# Nanobody replacements against a ChsH2 OB-fold protein

The site on the ChsH2 C-terminal OB-fold domain-containing protein from Desulfotruncus arcticus poses a mixed chemical problem. Aromatic and aliphatic side chains on its strands lie beside loops rich in polar and charged groups, so a binder has to cover nonpolar surface without burying those groups unpaired. All structures and binding effects here are model predictions, and experiments might show something different.

Target sequence: MNYLTCLKCEKCGKINMLPAIHCRNCGYGQLNEINFSEGALYSYTKIHVPPDGWNSTTPYIVGVIELEKGSLVSALYSGEKDALTVGNRVNLMLKDERLFFW

Starting nanobody: QVQLVESGGGLVQAGGSLRLSCAASGRTSNILVMAWFRQAPGKEREFVAAVTVPGPTLYADSVKGRFTISRDNAKNTVFLQMNSLKPEDTAVYYCAADSGPLLGRKVEDYDYWGQGTQVTVSS

A model of the two together, with the target as the first chain:
Amino acid sequence: MNYLTCLKCEKCGKINMLPAIHCRNCGYGQLNEINFSEGALYSYTKIHVPPDGWNSTTPYIVGVIELEKGSLVSALYSGEKDALTVGNRVNLMLKDERLFFW
Amino acid sequence: QVQLVESGGGLVQAGGSLRLSCAASGRTSNILVMAWFRQAPGKEREFVAAVTVPGPTLYADSVKGRFTISRDNAKNTVFLQMNSLKPEDTAVYYCAADSGPLLGRKVEDYDYWGQGTQVTVSS
């Protein structure tokens, strides 16, 4: 299982995406590794024009996932159609440099 | 540009087990969902099970608890373990695949299809 690895600022607690040397929120220089395998579904958007290389005519869904309060990441939905409920806990997995949720 | 080849079908007595395999070849890096459908004589092709990578599995109600779908990601092979087989499971079983990550239950949700393998369950 591939966790999403991030960096948590020791000073302000903000989650920073790799790579980072200083916190993007406050500039502090001590960031600690933190891993995520789940989050809360904050919002989602259905996109009707598929990327190149997809031979499906169905739209795809991008979700915004809250890792911790105020720390958001986007991910590609890989679950059943019509199963999304904002606020629910969702799984996260990084595969081939692409973040999925379900 | 993706080829799907099913295997493992055959004749089995009711209560028995079979394991189907479907091997994908070609540009398989684009395949995110694989599924099994079946078609009995005189009936429409119906959904059996699907799996994503990554993501959940999905089953038709008629096979839950008896069938298990699984996937070997290294070989782009999907399996269907069929236990407690019944005469009504008799059908041609088709492997299907799609490049998008959404799990669908309909034939039109899948762009790639195999030629099918016959499963016959005798009473």
């Amino acid at each position: 299982m591939n966790y999403l690895t991030c960096l948590k600022c020791e000073k302000c607690g903000k989650i920073n995406m790799l790579p980072a040397i200083h916190c993007r929120n406050c500039g502090y220089g001590q960031l600690n590794e933190i891993n995520f395998s789940e989050g809360a579904l904050y919002s989602y958007t259905k996109i009707h024009v598929p990327p190149d290389g997809w031979n499906s005519t169905t739209p795809y869904i991008v979700g915004v996932i809250e890792l911790e309060k105020g720390s958001l990441v986007s991910a590609l939905y890989s679950g059943e159609k019509d199963a999304l409920t904002v606020g629910n806990r969702v799984n996260l997995m990084l595969k081939d440099e692409r973040l999925f949720f379900w | 540009q993706v080829q799907l080849v099913e295997s493992g079908g055959g004749l089995v007595q009711a209560g028995g087990s079979l394991r189907l395999s479907c091997a994908a070849s070609g540009r398989t890096s684009n395949i995110l969902v694989m599924a099994w459908f079946r078609q009995a004589p005189g009936k429409e092709r119906e959904f059996v099970a699907a799996v994503t990578v990554p993501g959940p599995t999905l089953y038709a109600d008629s096979v839950k608890g008896r069938f298990t779908i699984s996937r070997d990601n290294a070989k782009n092979t999907v399996f269907l373990q069929m236990n407690s087989l019944k005469p009504e499971d008799t059908a041609v079983y088709y492997c299907a695949a799609d490049s998008g990550p959404l799990l669908g239950r309909k034939v039109e949700d899948y762009d790639y299809w195999g030629q099918g393998t016959q499963v016959t369950v005798s009473s």

Numbering is sequential along each chain and follows no antibody scheme. In the starting nanobody, which is the first lead, CDR2 lies against target M93, K95, F100 and W102. CDR3 runs along target L76 to G79, hydrogen-bonds to target S56, and forms salt bridges with target E80 and K81. Each design makes its replacements in the current lead and is compared with it.

## N30F

N30F, in CDR1, leaves the design about level with the current lead by the score. The asparagine only grazes target G53, whereas the phenylalanine rests against it, and binder D109 gains a backbone hydrogen bond to target T58. These additions bring no clear benefit, so N30 stays.

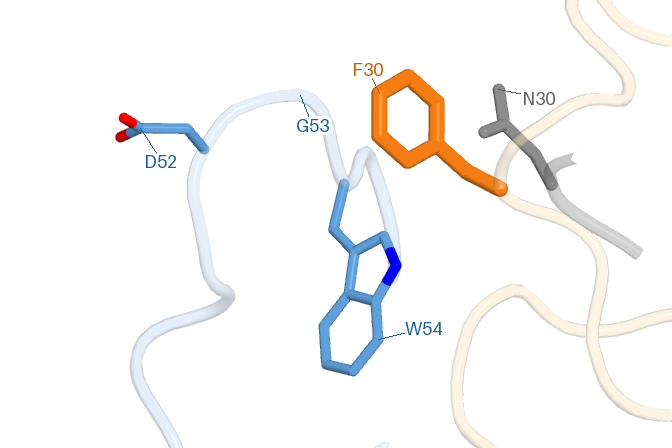
N30F beside target D52, G53 and W54, with the old side chain gray, the new one orange and target residues blue. These views use one predicted model apiece and draw its polar contacts as dashes; the text counts only contacts that most of the models share.

## P54D/L103I

The P54D/L103I design is far inferior by the score. In the lead, binder P54 in CDR2 sits against target M93, K95, F100 and W102, while binder L103 in CDR3 pairs its backbone with target G79. The variant has no reliable pose. Burying a carboxylate in a largely nonpolar patch is a plausible cost, though the isoleucine may contribute.

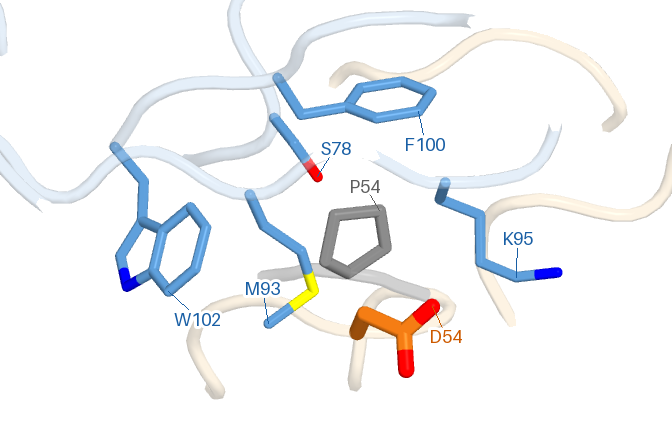
P54D among target S78, M93, K95, F100 and W102.

## P54Y

On its own, P54Y is inferior by the score. The binder's proline fits against the patch around target F100 and W102, and its backbone hydrogen-bonds to target S78. With tyrosine, the nanobody cannot be placed with confidence, which suggests that the ring is too large for this spot.

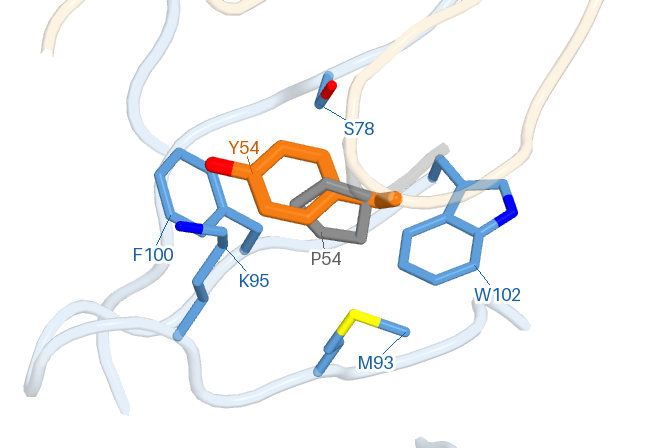
P54Y with target S78, M93, K95, F100 and W102.

## V53P/L58N

Two CDR2 replacements, V53P/L58N, give an inferior design by the score. Binder V53 and L58 originally lean on target K95 and E80, respectively, and the variant's placement is uncertain. Proline may distort the loop, or asparagine may supply too little nonpolar surface. Neither is kept.

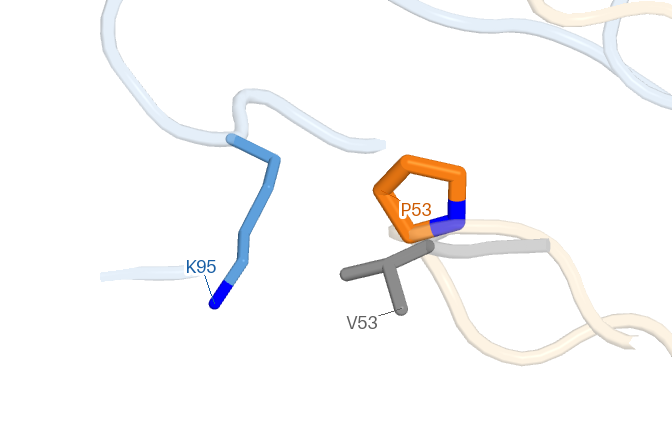
V53P next to target K95.

## P54G/P101E

With P54G/P101E, the design is far inferior by the score. Glycine removes the ring that meets the target's M93 patch, and glutamate puts a charge where binder P101, in CDR3, touches target W54, L76, Y77 and S78. No dependable pose emerges, perhaps because two compact nonpolar contacts are disturbed at once.

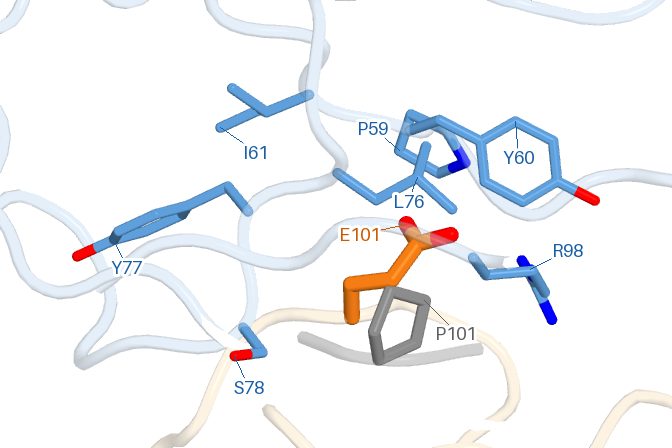
P101E near target Y60, L76, Y77, S78 and R98.

## D98M/P101Y

By the score, D98M/P101Y in CDR3 is inferior to the current lead. Methionine is a poor substitute in the hydrogen bond from binder D98 to target S56, and tyrosine needs much more room than proline beside target L76. Either could be responsible, and the new pose is too uncertain to tell.

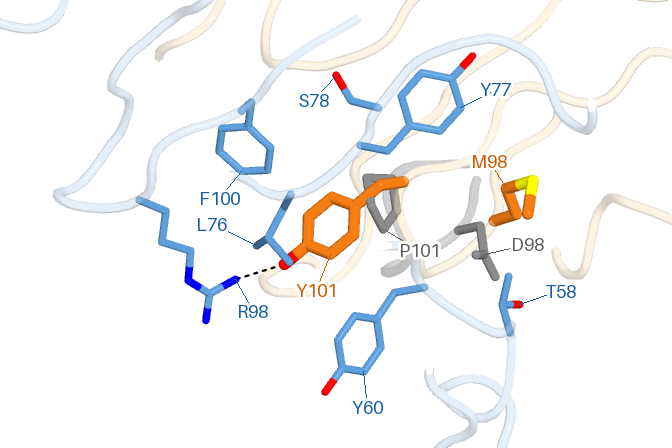
P101Y and D98M with target T58, Y60, L76, Y77 and S78.

## L102N

The score is essentially unchanged by L102N. The CDR3 leucine lies against target Y77 and K81; asparagine keeps the lysine contact and hydrogen-bonds to the tyrosine's backbone. A polar interaction appears to compensate for lost packing, and the lead retains L102.

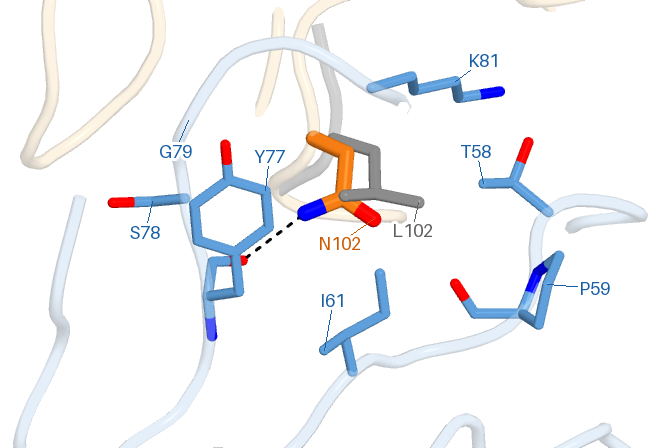
L102N alongside target Y77, S78, G79 and K81.

## G55M/L103S

G55M/L103S proves inferior by the score. Binder G55 in CDR2 only brushes target S78 and W102, while binder L103 covers target G79. The variant yields no trustworthy pose. Methionine might crowd a turn suited to glycine, and serine would offer less cover for the backbone pairing at target G79.

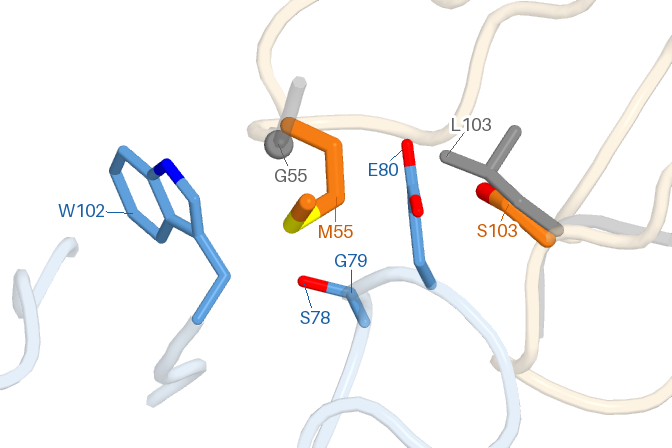
L103S and G55M near target S78, G79, E80 and W102.

## L32Q/P56R

Combining L32Q in CDR1 with P56R in CDR2 makes the design far inferior by the score. Binder L32 scarcely reaches target F100, but binder P56 rests on target G79 and W102. Exchanging that rigid ring for a long cation may be disruptive, although without a reliable pose the glutamine remains a possible cause.

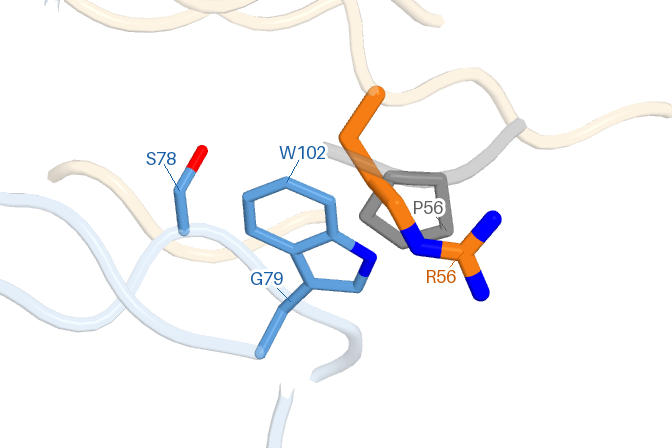
P56R beside target S78, G79 and W102.

## T52S/D111Y

The T52S/D111Y design is superior by the score and becomes the current lead. Binder position 52, in CDR2, has only marginal contact with target S78 before and after. In CDR3, D111 hardly meets target N55 and S56, whereas tyrosine lies against target N55 and T57.

Nearby, binder D98 gains a hydrogen bond to the backbone of target T57, and binder S99 pairs backbones with target N55. The broad ring may help seat CDR3 along this loop, though its effect is not separated from the serine's.

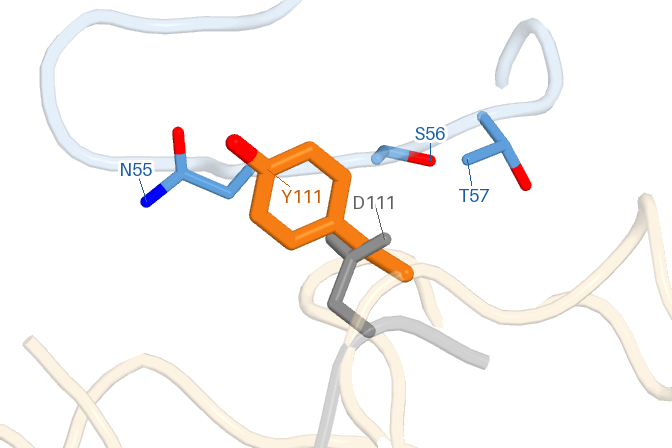
D111Y with target N55, S56 and T57.

## D98H/Y110Q

Against the new lead, D98H/Y110Q is far inferior by the score. Both CDR3 residues hydrogen-bond to the same target loop in the lead: D98 to target S56 and T57, and Y110 through its backbone to target T57. The variant has no convincing placement, possibly because this polar network is upset.

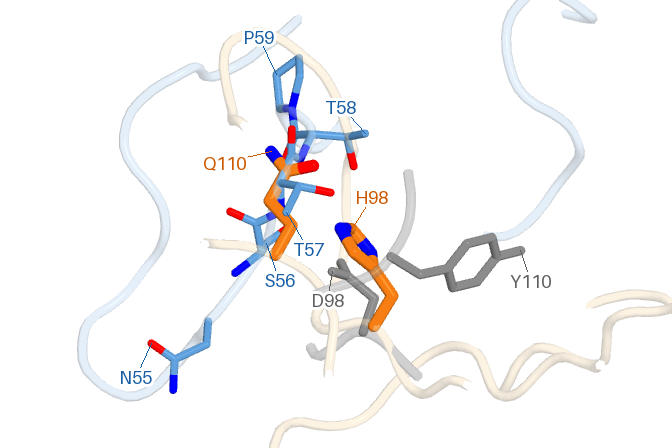
D98H and Y110Q, laid onto the earlier design's pose, with target N55, S56, T57, T58 and P59.

## G100P

A single CDR3 replacement, G100P, is superior by the score and is carried forward. Glycine makes only glancing contact with target W54 and S56, while proline nestles against both and reaches target T58 and Y60. The ring probably fills unused space and may also stiffen the loop. Among other shifts, binder V53 gains contact with target F100, and binder P54 loses its backbone hydrogen bond to target S78.

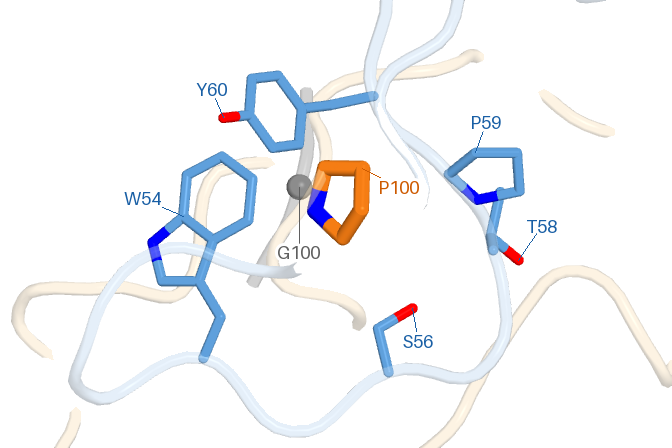
G100P among target W54, S56, T58, P59 and Y60.

## P54L/S99R

P54L/S99R comes out far inferior by the score. In the lead, binder P54 occupies the patch around target M93, and binder S99 in CDR3 touches target W54. Leucine preserves nonpolar character but reaches farther, and arginine adds bulk and charge. Crowding at either place is possible, but no reliable pose is available to show it.

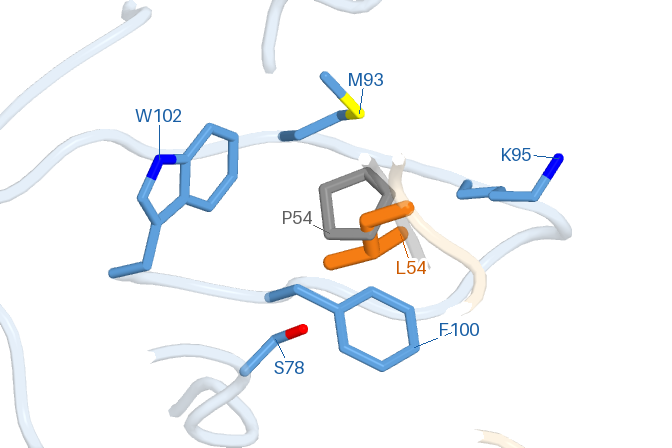
P54L with target S78, M93, K95, F100 and W102.

## N30F/D98L

Together, N30F/D98L are inferior by the score. Binder N30 by now hydrogen-bonds to the backbone of target G53; phenylalanine loses that bond while still touching target W54. Leucine at binder position 98 trades the hydrogen bond to target S56 for contact with target T58. Nonpolar packing seems not to repay the lost bonds.

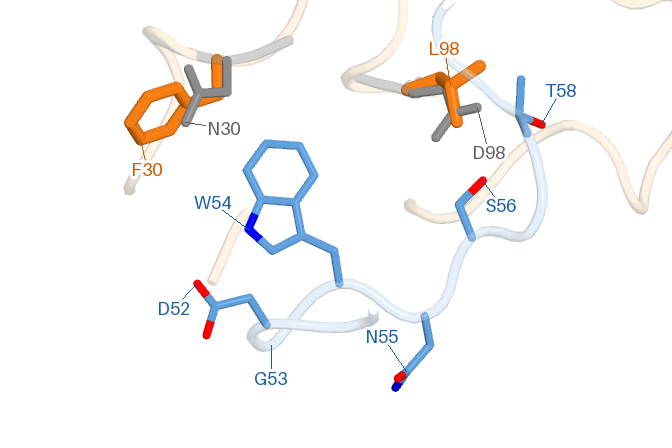
N30F and D98L near target G53, W54, S56 and T58.

## S99M/D109W

The CDR3 pair S99M/D109W yields a design that is inferior by the score. Methionine extends the serine's contact with target W54 to target P51 and Y60. Tryptophan lies against target T58 and K81 but gives up the salt bridge to that lysine, and binder N30 loses its bond to target G53. These polar losses may outweigh the added surface.

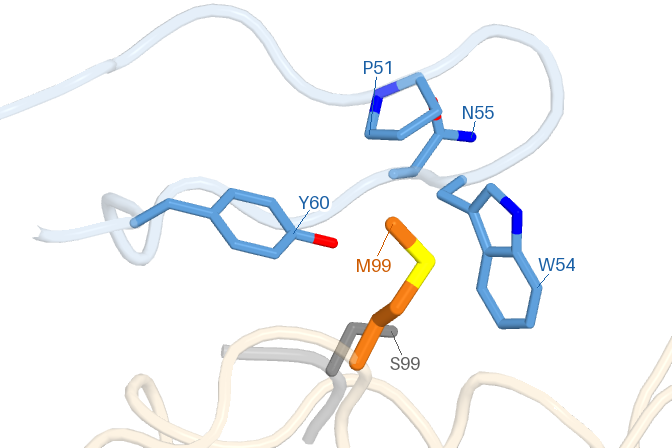
S99M beside target P51, W54, N55 and Y60.

## P100Y

By the score, P100Y is far inferior to the current lead. Tyrosine keeps the proline's contacts with target W54, S56, T58 and Y60 and adds target P50 and P59, so the local contacts do not explain the drop. Lost loop rigidity or a shifted fit may matter, since binder V53 also parts from target F100.

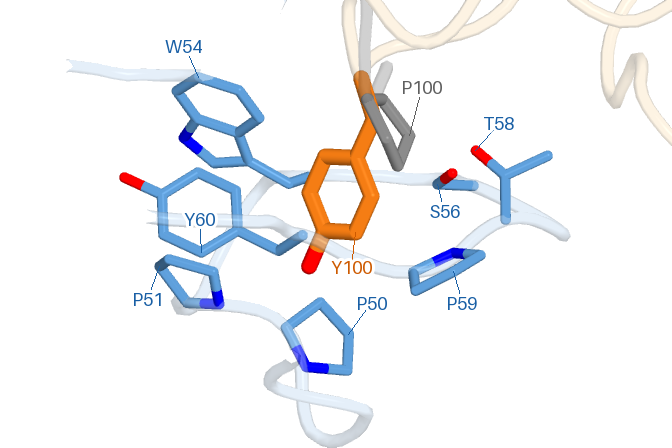
P100Y among target P50, W54, S56, T58, P59 and Y60.

## P54V/K106S

P54V/K106S is superior by the score, and both replacements join the current lead. Valine meets the same target residues as proline: M93, K95, F100 and W102. Binder position 106, in CDR3, has no persistent target contact as either lysine or serine. A compact branched side chain may fit the patch more comfortably, but the contacts do not reveal which replacement helps.

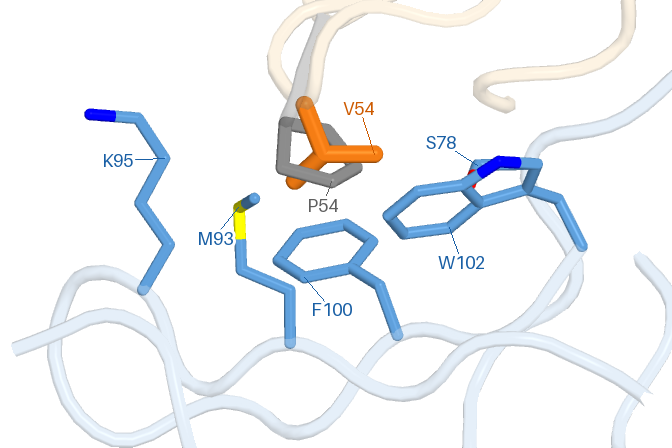
P54V with target S78, M93, K95, F100 and W102.

## V53W/L102S

The V53W/L102S design roughly ties with the current lead by the score and is not adopted. Tryptophan keeps the valine's contacts with target K95 and F100, reaches target D96, and adds a backbone hydrogen bond to target K95. Serine touches target K81 where leucine meets target Y77, and binder P101 loses contact with target L76. Gains and losses may cancel.

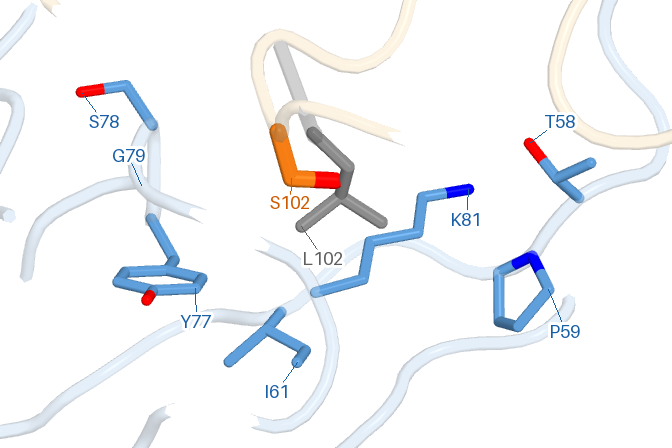
L102S alongside target Y77, S78, G79 and K81.

## L103Y/D109N

With L103Y/D109N, the design is inferior by the score. Tyrosine keeps the leucine's backbone pairing with target G79 but loses the one with target K81. Asparagine forfeits the salt bridge to that lysine and makes a backbone hydrogen bond to target T58. New hydrogen bonds elsewhere, to target S78 and G79, apparently do not compensate.

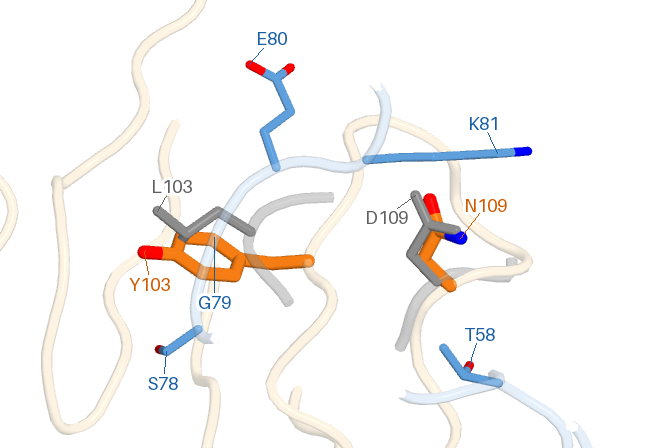
L103Y and D109N near target T58, S78, G79, E80 and K81.

## T52S/P54V/G100P/K106S/D111Y

The best design overall carries T52S/P54V/G100P/K106S/D111Y. It is far superior to the starting nanobody by the score, and its interface is predicted with moderate confidence.

Final sequence: QVQLVESGGGLVQAGGSLRLSCAASGRTSNILVMAWFRQAPGKEREFVAAVSVVGPTLYADSVKGRFTISRDNAKNTVFLQMNSLKPEDTAVYYCAADSPPLLGRSVEDYYYWGQGTQVTVSS

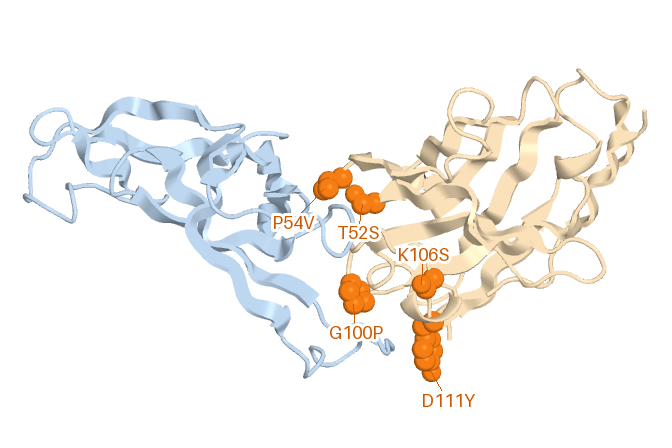
The whole final complex, with the target pale blue, the binder pale orange and the side chains that differ from the start as orange spheres.

## What this target wants from a binder

The predictions favor compact nonpolar side chains at the main packing sites. Binder position 54 suits valine or proline against target M93, K95, F100 and W102. Binder position 100 favors proline over glycine or tyrosine against target W54 and Y60, a preference supported by single replacements. Binder P56 and P101 add packing, though each is only ever replaced alongside another residue.

Around these sites, the favored designs keep their polar partners: binder N30 with the backbone of target G53, binder D98 with target S56, and binder R105 and D109 with target E80 and K81. Binder L103 pairs its backbone with target G79 and K81. Every design that replaces binder D98, L103 or D109 is inferior by the score, although each also carries a second replacement.

There is more freedom elsewhere. Tyrosine at binder position 111, introduced with T52S, is favored along the target's N55 loop. Binder position 102 tolerates asparagine, or serine when paired with tryptophan at binder position 53. The predictions argue against tyrosine at binder positions 54 and 100, and more tentatively against putting charges into the packing sites or trading hydrogen bonds and salt bridges for nonpolar bulk.